Designing a nanobody against peptide-methionine (R)-S-oxide reductase

The target is peptide-methionine (R)-S-oxide reductase: MVEKIEKSEEEWKQILSRDEFLVLRKKGTEPAFTGKYYDLKEKGTYLCAACGQELFSSEDKYDSGTGWPSFTKPISEDRVIRKVDNSYFMQRTEVLCSRCGSHLGHVFDDGPKPTGERFCMNSISLDFKKEE

The starting binder is a nanobody of 124 residues: QVQLVESGGGLVQPGGSLRLSCAASGFTVEDYDMAWFRQAPGKEREGVSWLSALFDRATYVDSVKDRFTISRHNANNTVYLQMNMLKPEDTAIYYCAAYDYRLGGPGSYPEYYWGQGTQVTVSS

Backbone model:
Amino acid sequence: MVEKIEKSEEEWKQILSRDEFLVLRKKGTEPAFTGKYYDLKEKGTYLCAACGQELFSSEDKYDSGTGWPSFTKPISEDRVIRKVDNSYFMQRTEVLCSRCGSHLGHVFDDGPKPTGERFCMNSISLDFKKEE
Amino acid sequence: QVQLVESGGGLVQPGGSLRLSCAASGFTVEDYDMAWFRQAPGKEREGVSWLSALFDRATYVDSVKDRFTISRHNANNTVYLQMNMLKPEDTAIYYCAAYDYRLGGPGSYPEYYWGQGTQVTVSS
Repeated sequence: MVEKIEKSEEEWKQILSRDEFLVLRKKGTEPAFTGKYYDLKEKGTYLCAACGQELFSSEDKYDSGTGWPSFTKPISEDRVIRKVDNSYFMQRTEVLCSRCGSHLGHVFDDGPKPTGERFCMNSISLDFKKEE
Repeated sequence: QVQLVESGGGLVQPGGSLRLSCAASGFTVEDYDMAWFRQAPGKEREGVSWLSALFDRATYVDSVKDRFTISRHNANNTVYLQMNMLKPEDTAIYYCAAYDYRLGGPGSYPEYYWGQGTQVTVSS
């Protein structure tokens, strides 16, 4: 079971950079093709930028052509929360960090085999820990 | 209805400069992610520069960094691309693009509104 972190939004605002706060806590979206990680090919682990929880492995990352970093699955299903998102007259499945509740991005069912899923994440929601 | 009209393209010598304009109507450029894309003959359309509404910040691909500057002028609802130190490799049709960042989220390809394009030719 993932141990939760609970902080007020004011506490998060003091800890996170402005851009991080706007994306992770206020559900903003970075423009496609502008983030640090959409074309990164190094081996390693992607962490929640707010709380440091390990979320995705580079081994599950692929080039989706969307301009956002994309993964076929999280490291474990208990690392993320899936939530229906009806914002902007669209129905999507939002993906949150299970530890701190921060907004990461969305998951879609158009991904490659074997999972068929595409976790499409904001680079700003992630930190990268290079292997070795 | 959203419309984007590019202008300012032309023929220029290597090392020269051009300033592209993108006049927008039907929305306020301050409220949208604005971008410039280009398409060279025989190549796919590629992003060049972005101006994020959320972050109020410009981003560039490496090949044009320090040579191109994206900006907007809110009073005339226009976005510019100042292109300096032009190279033959910059020859392309340049397109202005707009996306309402409030509609977006990672994972949906943004439905960009597109201009008609303006030709930039850098003679060798």

Numbering runs sequentially along each chain, with no antibody scheme. The binder's CDR2 faces the target's helical residues Asp19, Leu22 and Val23 and the loop from Gly28 to Thr34. Its CDR3 lies against target Trp68, Tyr88 and the strands carrying His106, Arg118 and Cys120. Nothing here is measured in a laboratory: the structures are computed, and each effect is judged from the predicted interface.

The first mutant, Gly105→Met/Gly107→Thr in CDR3, is expected to help. The binder's glycine at 105 only grazes the target, whereas methionine nestles among target Thr29, Trp68, Gly105, Phe108, Cys120, Met121 and Asn122, and its backbone hydrogen-bonds to Arg92. It takes over the Thr29 and Cys120 contacts from binder Pro106, which also loses its hydrogen bond to target His106. Thr107 keeps the backbone bond to target Arg118 and adds contact with Phe108. Filling a largely nonpolar pocket is a plausible reason for the gain, though the two replacements cannot be separated. Both are carried forward.

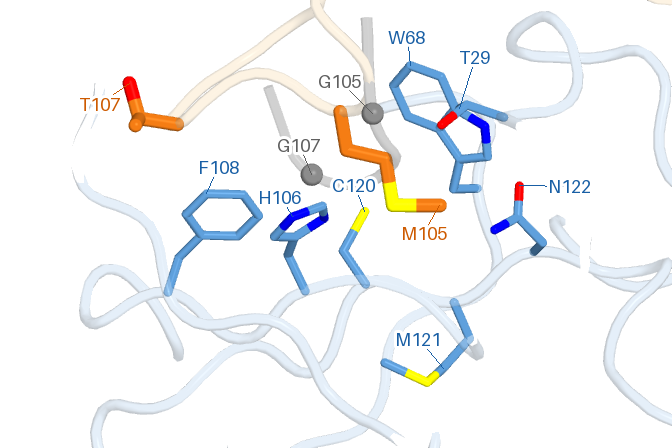
Gly105→Met/Gly107→Thr near target Trp68, Phe108 and Cys120, with old side chains in gray, new ones in orange and target residues in blue. The close-ups each come from a single predicted structure, whose polar contacts are dashed; a bond that most other predictions lack is treated as absent in the text.

Trp50→Ser, in CDR2, is expected to hurt badly compared with the best design so far. Tryptophan rests against target Phe33 and Thr34, and with serine no reliable binding arrangement emerges. A small polar side chain presumably cannot replace the broad ring surface.

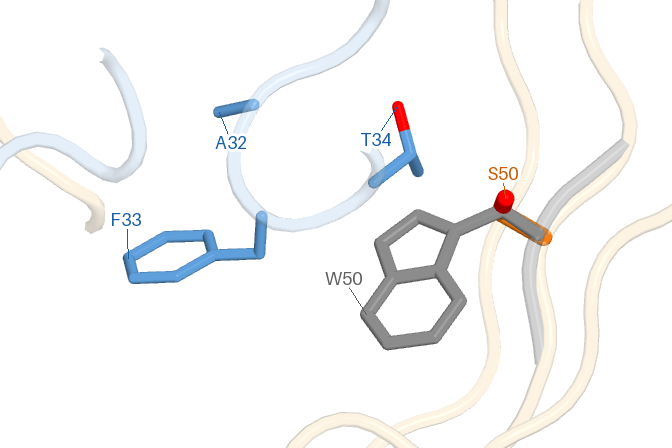
Trp50→Ser overlaid on the earlier pose, with target Ala32, Phe33 and Thr34.

The pair Asp33→Met/Phe55→Thr is also expected to hurt greatly. Binder Asp33 touches target Pro31. Binder Phe55 lies among target Asp19, Val23, Glu30, Pro31 and Ile124, with a backbone hydrogen bond to Arg18. The mutant cannot be placed on the target with confidence. Loss of the well-surrounded ring is a likely cause, but the replacement at 33 may contribute.

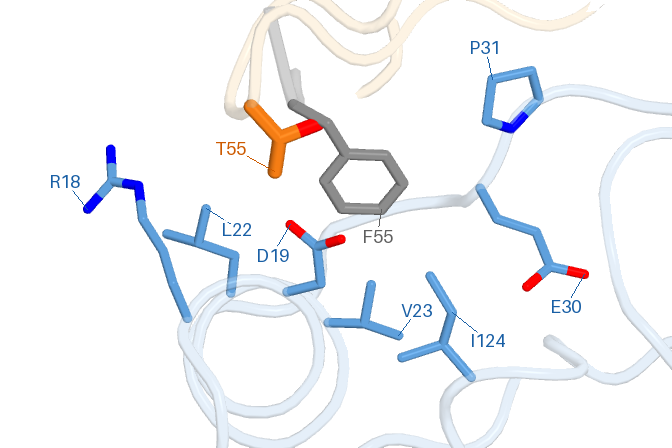
Phe55→Thr with target Asp19, Val23, Glu30, Pro31 and Ile124.

With Phe55→Asn/Arg102→Lys, the prediction is that the changes hurt severely. Binder Arg102 lies against target Tyr88 and makes a backbone hydrogen bond to it, and the mutant has no dependable pose. Lysine keeps the charge, while asparagine trades an aromatic ring for a small amide, so suspicion falls more on position 55.

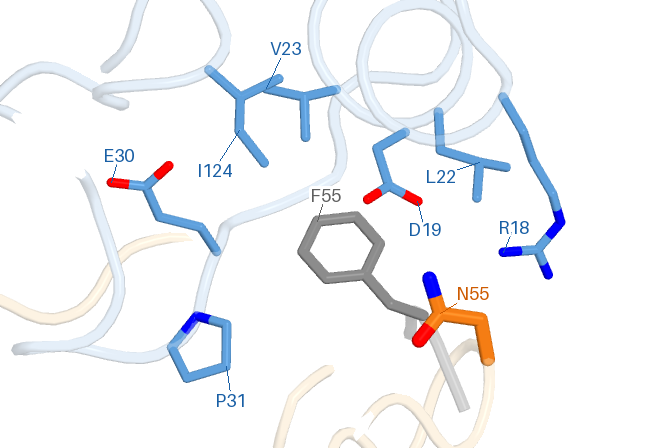
Phe55→Asn overlaid on the earlier pose, with target Val23, Pro31 and Ile124.

Met105→Tyr is expected to hurt a great deal. Tyrosine still touches target Thr29 and Trp68 but loses the rest of the pocket and the backbone bond to Arg92. Nearby, binder Leu103 loses its own bond to Arg92, and Thr107 leaves target Phe108. A rigid ring apparently cannot follow the path of the flexible methionine chain.

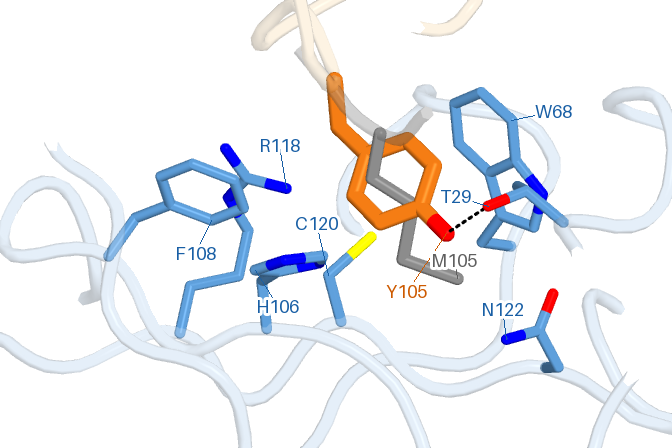
Met105→Tyr with target Thr29, Trp68, Phe108 and Cys120.

Leu103→Arg is expected to make little difference. Arginine keeps leucine's contact with target Tyr88 and its backbone bond to Arg92, but gives up Met90. Binder Tyr109 and Pro110 also lose contacts in the target's Gly65–Thr66 loop. The position seems tolerant, perhaps because a backbone bond needs no particular side chain. Leucine stays.

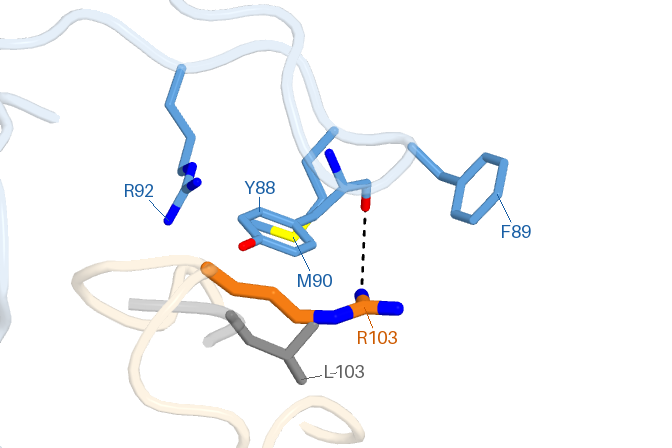
Leu103→Arg with target Tyr88, Met90 and Arg92.

Next comes Phe55→Asn/Arg57→Lys, which is expected to hurt heavily. It removes the ring at 55 and alters the residue that forms a salt bridge with target Asp19, and no trustworthy complex results. Every failing pair that replaces Phe55 points toward that ring, although none tests it alone.

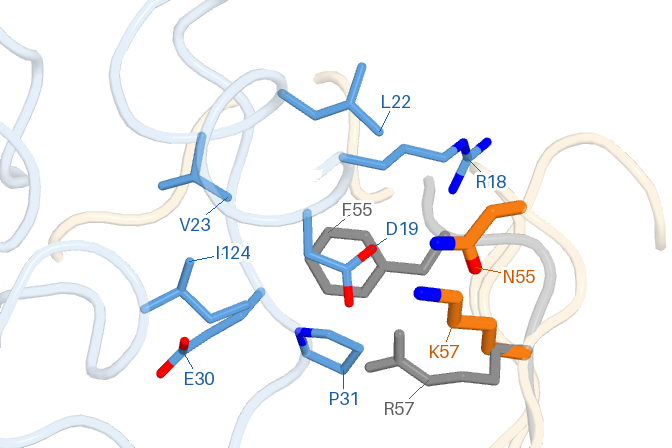
Phe55→Asn/Arg57→Lys overlaid on the earlier pose, with target Asp19, Val23 and Pro31.

On its own, Arg57→Met is expected to hurt. The salt bridge to target Asp19 disappears, and methionine makes only a glancing contact with the carboxylate, for which a nonpolar side chain is a poor partner.

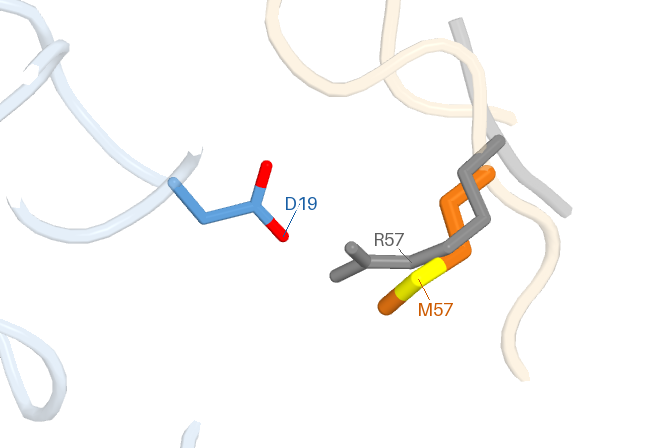
Arg57→Met beside target Asp19.

Leu54→Phe is likewise expected to hurt. Both side chains touch target Leu22 and Gly28, so the ring finds no new partner. Elsewhere, binder Asp33 loses target Pro31 and binder Tyr109 loses target Thr66. The extra bulk may nudge the binder out of position.

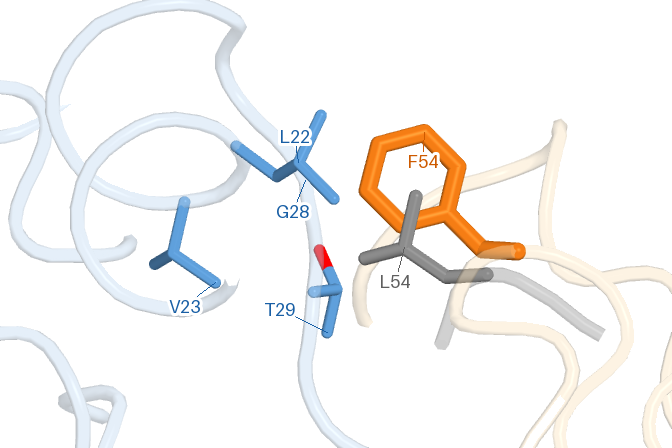
Leu54→Phe with target Leu22, Val23, Gly28 and Thr29.

Arg57→Asn is expected to help, and it is carried forward. Like methionine, asparagine gives up the salt bridge and only brushes target Asp19. The bridge is therefore dispensable, and its loss alone cannot account for the methionine result. A short polar residue may suit this spot better than a long greasy one, but the contacts do not explain the gain.

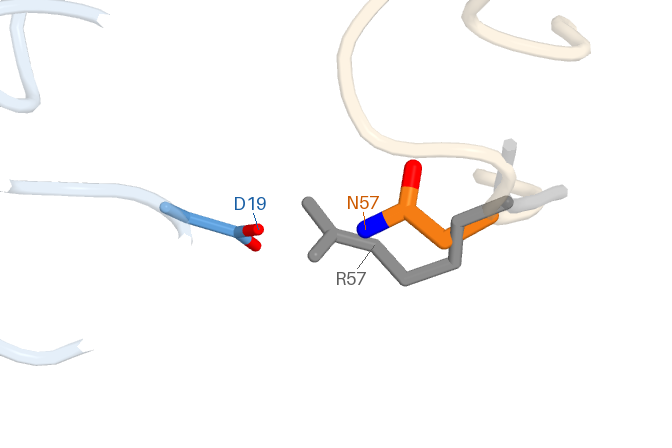
Arg57→Asn beside target Asp19.

The CDR3 mutant Gly104→Glu/Pro106→Val is expected to hurt considerably. Where glycine makes little contact, glutamate hydrogen-bonds to target Thr29 and, through its backbone, to Arg92. Valine moves to target Met90 and Arg92, abandoning proline's contact with Trp68 and its backbone bond to Arg118. Binder Ser108 and Pro110 gain contacts, but Leu103 and Met105 lose their bonds to Arg92, and Phe55 loses target Ile124. Glycine and proline both shape a backbone, so replacing them probably distorts the loop in a way the new contacts cannot repay.

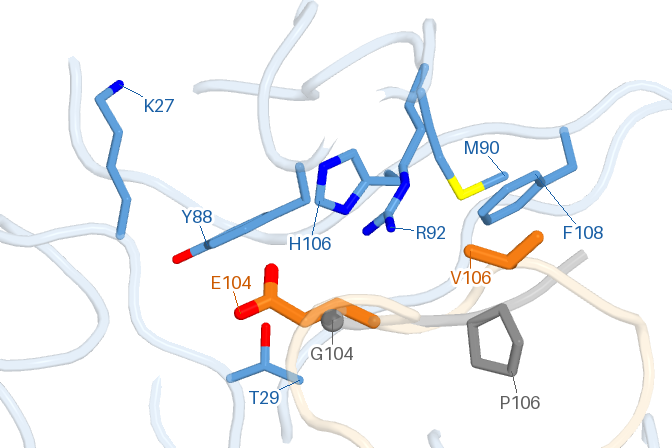
Gly104→Glu/Pro106→Val with target Thr29, Met90, Arg92 and Phe108.

Thr107→Arg is expected to help. Arginine retains threonine's contact with target Phe108 and the backbone bond to Arg118, and adds a salt bridge to Asp109. Binder Tyr101 also comes to rest against target Thr29. The likely advantage is a side chain long enough to lie along the aromatic ring and still deliver a positive charge to the acid next door. Arg107 joins the best design so far.

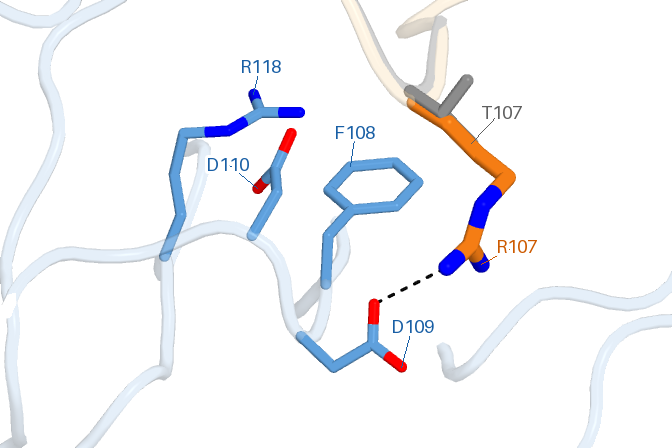
Thr107→Arg with target Phe108, Asp109, Asp110 and Arg118.

In CDR2, Ser52→Arg is expected to hurt badly. Serine touches target Pro31, and arginine touches both Pro31 and Thr34. Binder Phe55 gains a backbone bond to target Arg18 but loses Pro31, and binder Tyr101 loses its hold on Thr29. The large side chain seems to crowd its neighbours away from this target loop.

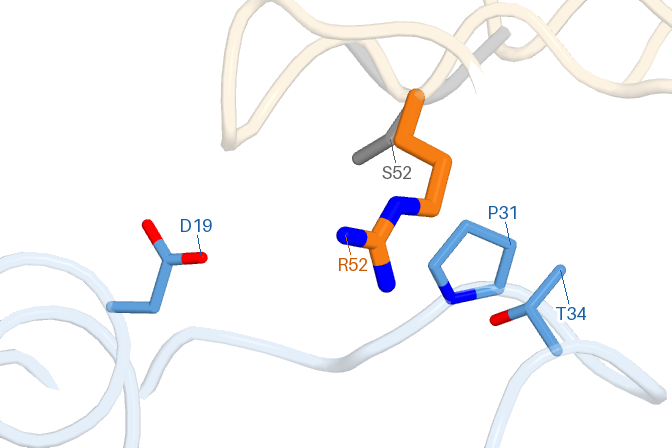
Ser52→Arg with target Asp19, Pro31 and Thr34.

For Ser52→Asn/Pro106→Asp, the expectation is again that the changes hurt greatly. The old residues contact target Pro31, Trp68 and Arg118, while the mutant settles into no convincing pose. Asparagine may crowd position 52, and aspartate puts a charge where a nonpolar ring meets tryptophan. Either could be responsible.

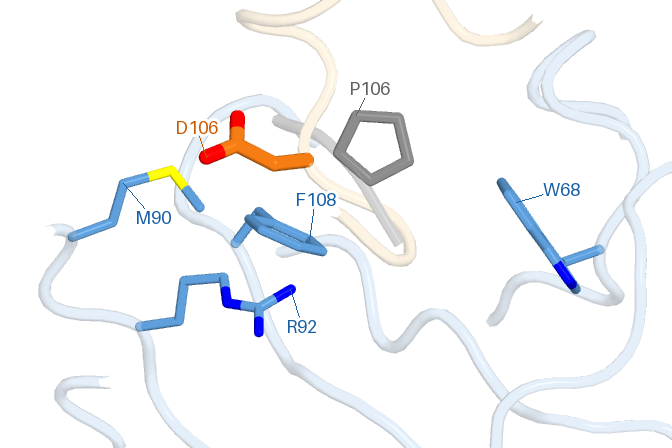
Pro106→Asp with target Trp68, Met90, Arg92 and Phe108.

Ser108→Asn/Tyr109→Arg is expected to help. Serine makes only fleeting contacts, whereas Asn108 forms a backbone hydrogen bond to target Asp110. Tyrosine leans on target Gly65 and Thr66; arginine lets go of Thr66 but stays on Gly65 and hydrogen-bonds to its backbone. Binder Phe55 also gains the backbone bond to target Arg18. The added polar bonds may account for the gain, which belongs to the pair. Both replacements are kept.

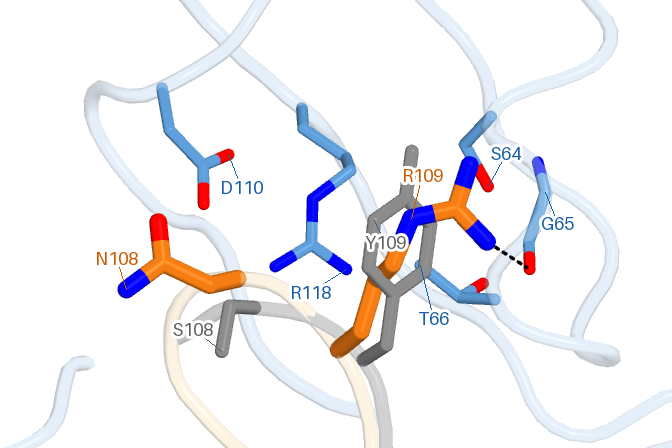
Ser108→Asn/Tyr109→Arg with target Gly65, Thr66, Asp110 and Arg118.

Tyr101→Trp/Pro110→Ser is expected to hurt. Tyrosine touches target Thr29 and hydrogen-bonds to its backbone, while tryptophan, which lacks the hydroxyl, shifts to Gly28. Proline sits against target Thr66 and Trp68, and serine keeps no lasting contact. Binder Glu111 gains a salt bridge to target Arg92, but binder Asp33 loses Pro31 and Phe55 loses Arg18 and Ile124. The new bridge apparently does not make up for these scattered losses.

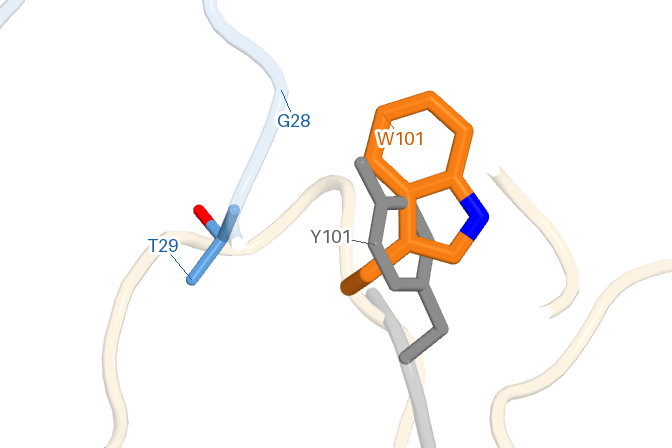
Tyr101→Trp with target Gly28 and Thr29.

Met105→Trp is expected to hurt severely. Tryptophan loses methionine's pocket contacts and merely skims target Arg92, Phe108 and Arg118. Binder Pro110 picks up target Ala32, but Trp50 loses Phe33 and Tyr101 loses Thr29. Together with the tyrosine result, this suggests a pocket too tight for a bulky aromatic ring.

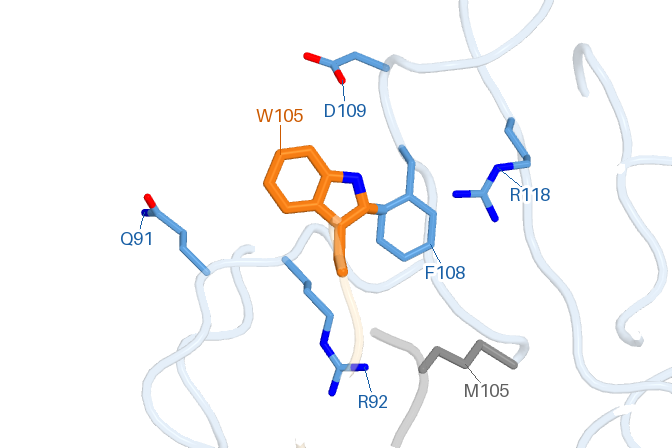
Met105→Trp with target Arg92, Phe108 and Arg118, the old binder overlaid on the new pose.

The best design overall carries Arg57→Asn/Gly105→Met/Gly107→Arg/Ser108→Asn/Tyr109→Arg. It is predicted to be far better than the start, with a confidently modelled interface in which Arg107 also hydrogen-bonds to the backbone of target Gln91.

Its sequence is: QVQLVESGGGLVQPGGSLRLSCAASGFTVEDYDMAWFRQAPGKEREGVSWLSALFDNATYVDSVKDRFTISRHNANNTVYLQMNMLKPEDTAIYYCAAYDYRLGMPRNRPEYYWGQGTQVTVSS

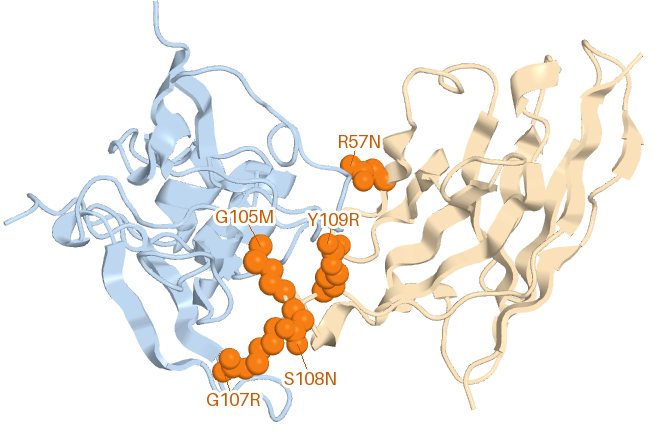
The whole final complex, with the target in pale blue, the binder in pale orange and the side chains that differ from the start as orange spheres.

The predictions favor a binder that holds this target in two places. In CDR3, they favor slender, flexible methionine at 105, in the pocket lined by target Trp68, Phe108 and Cys120, with its flanking glycine and proline left in place. Around it they favor arginine at 107 for target Asp109, the Asn108 and Arg109 pair for hydrogen bonds to target Asp110 and Gly65, and retention of Tyr101 and Pro110. In CDR2, they favor Trp50 against target Phe33 and Thr34, and probably Phe55 between target Val23, Pro31 and Ile124. Small serine suits position 52, leucine suits 54, and short, polar asparagine suits 57.

The changes to avoid, by the same predictions, are bulky rings at 105, extra bulk at 52 or 54, methionine at 57, and small polar replacements for the CDR2 aromatics. New contacts tend to pay here when they leave these central ones undisturbed.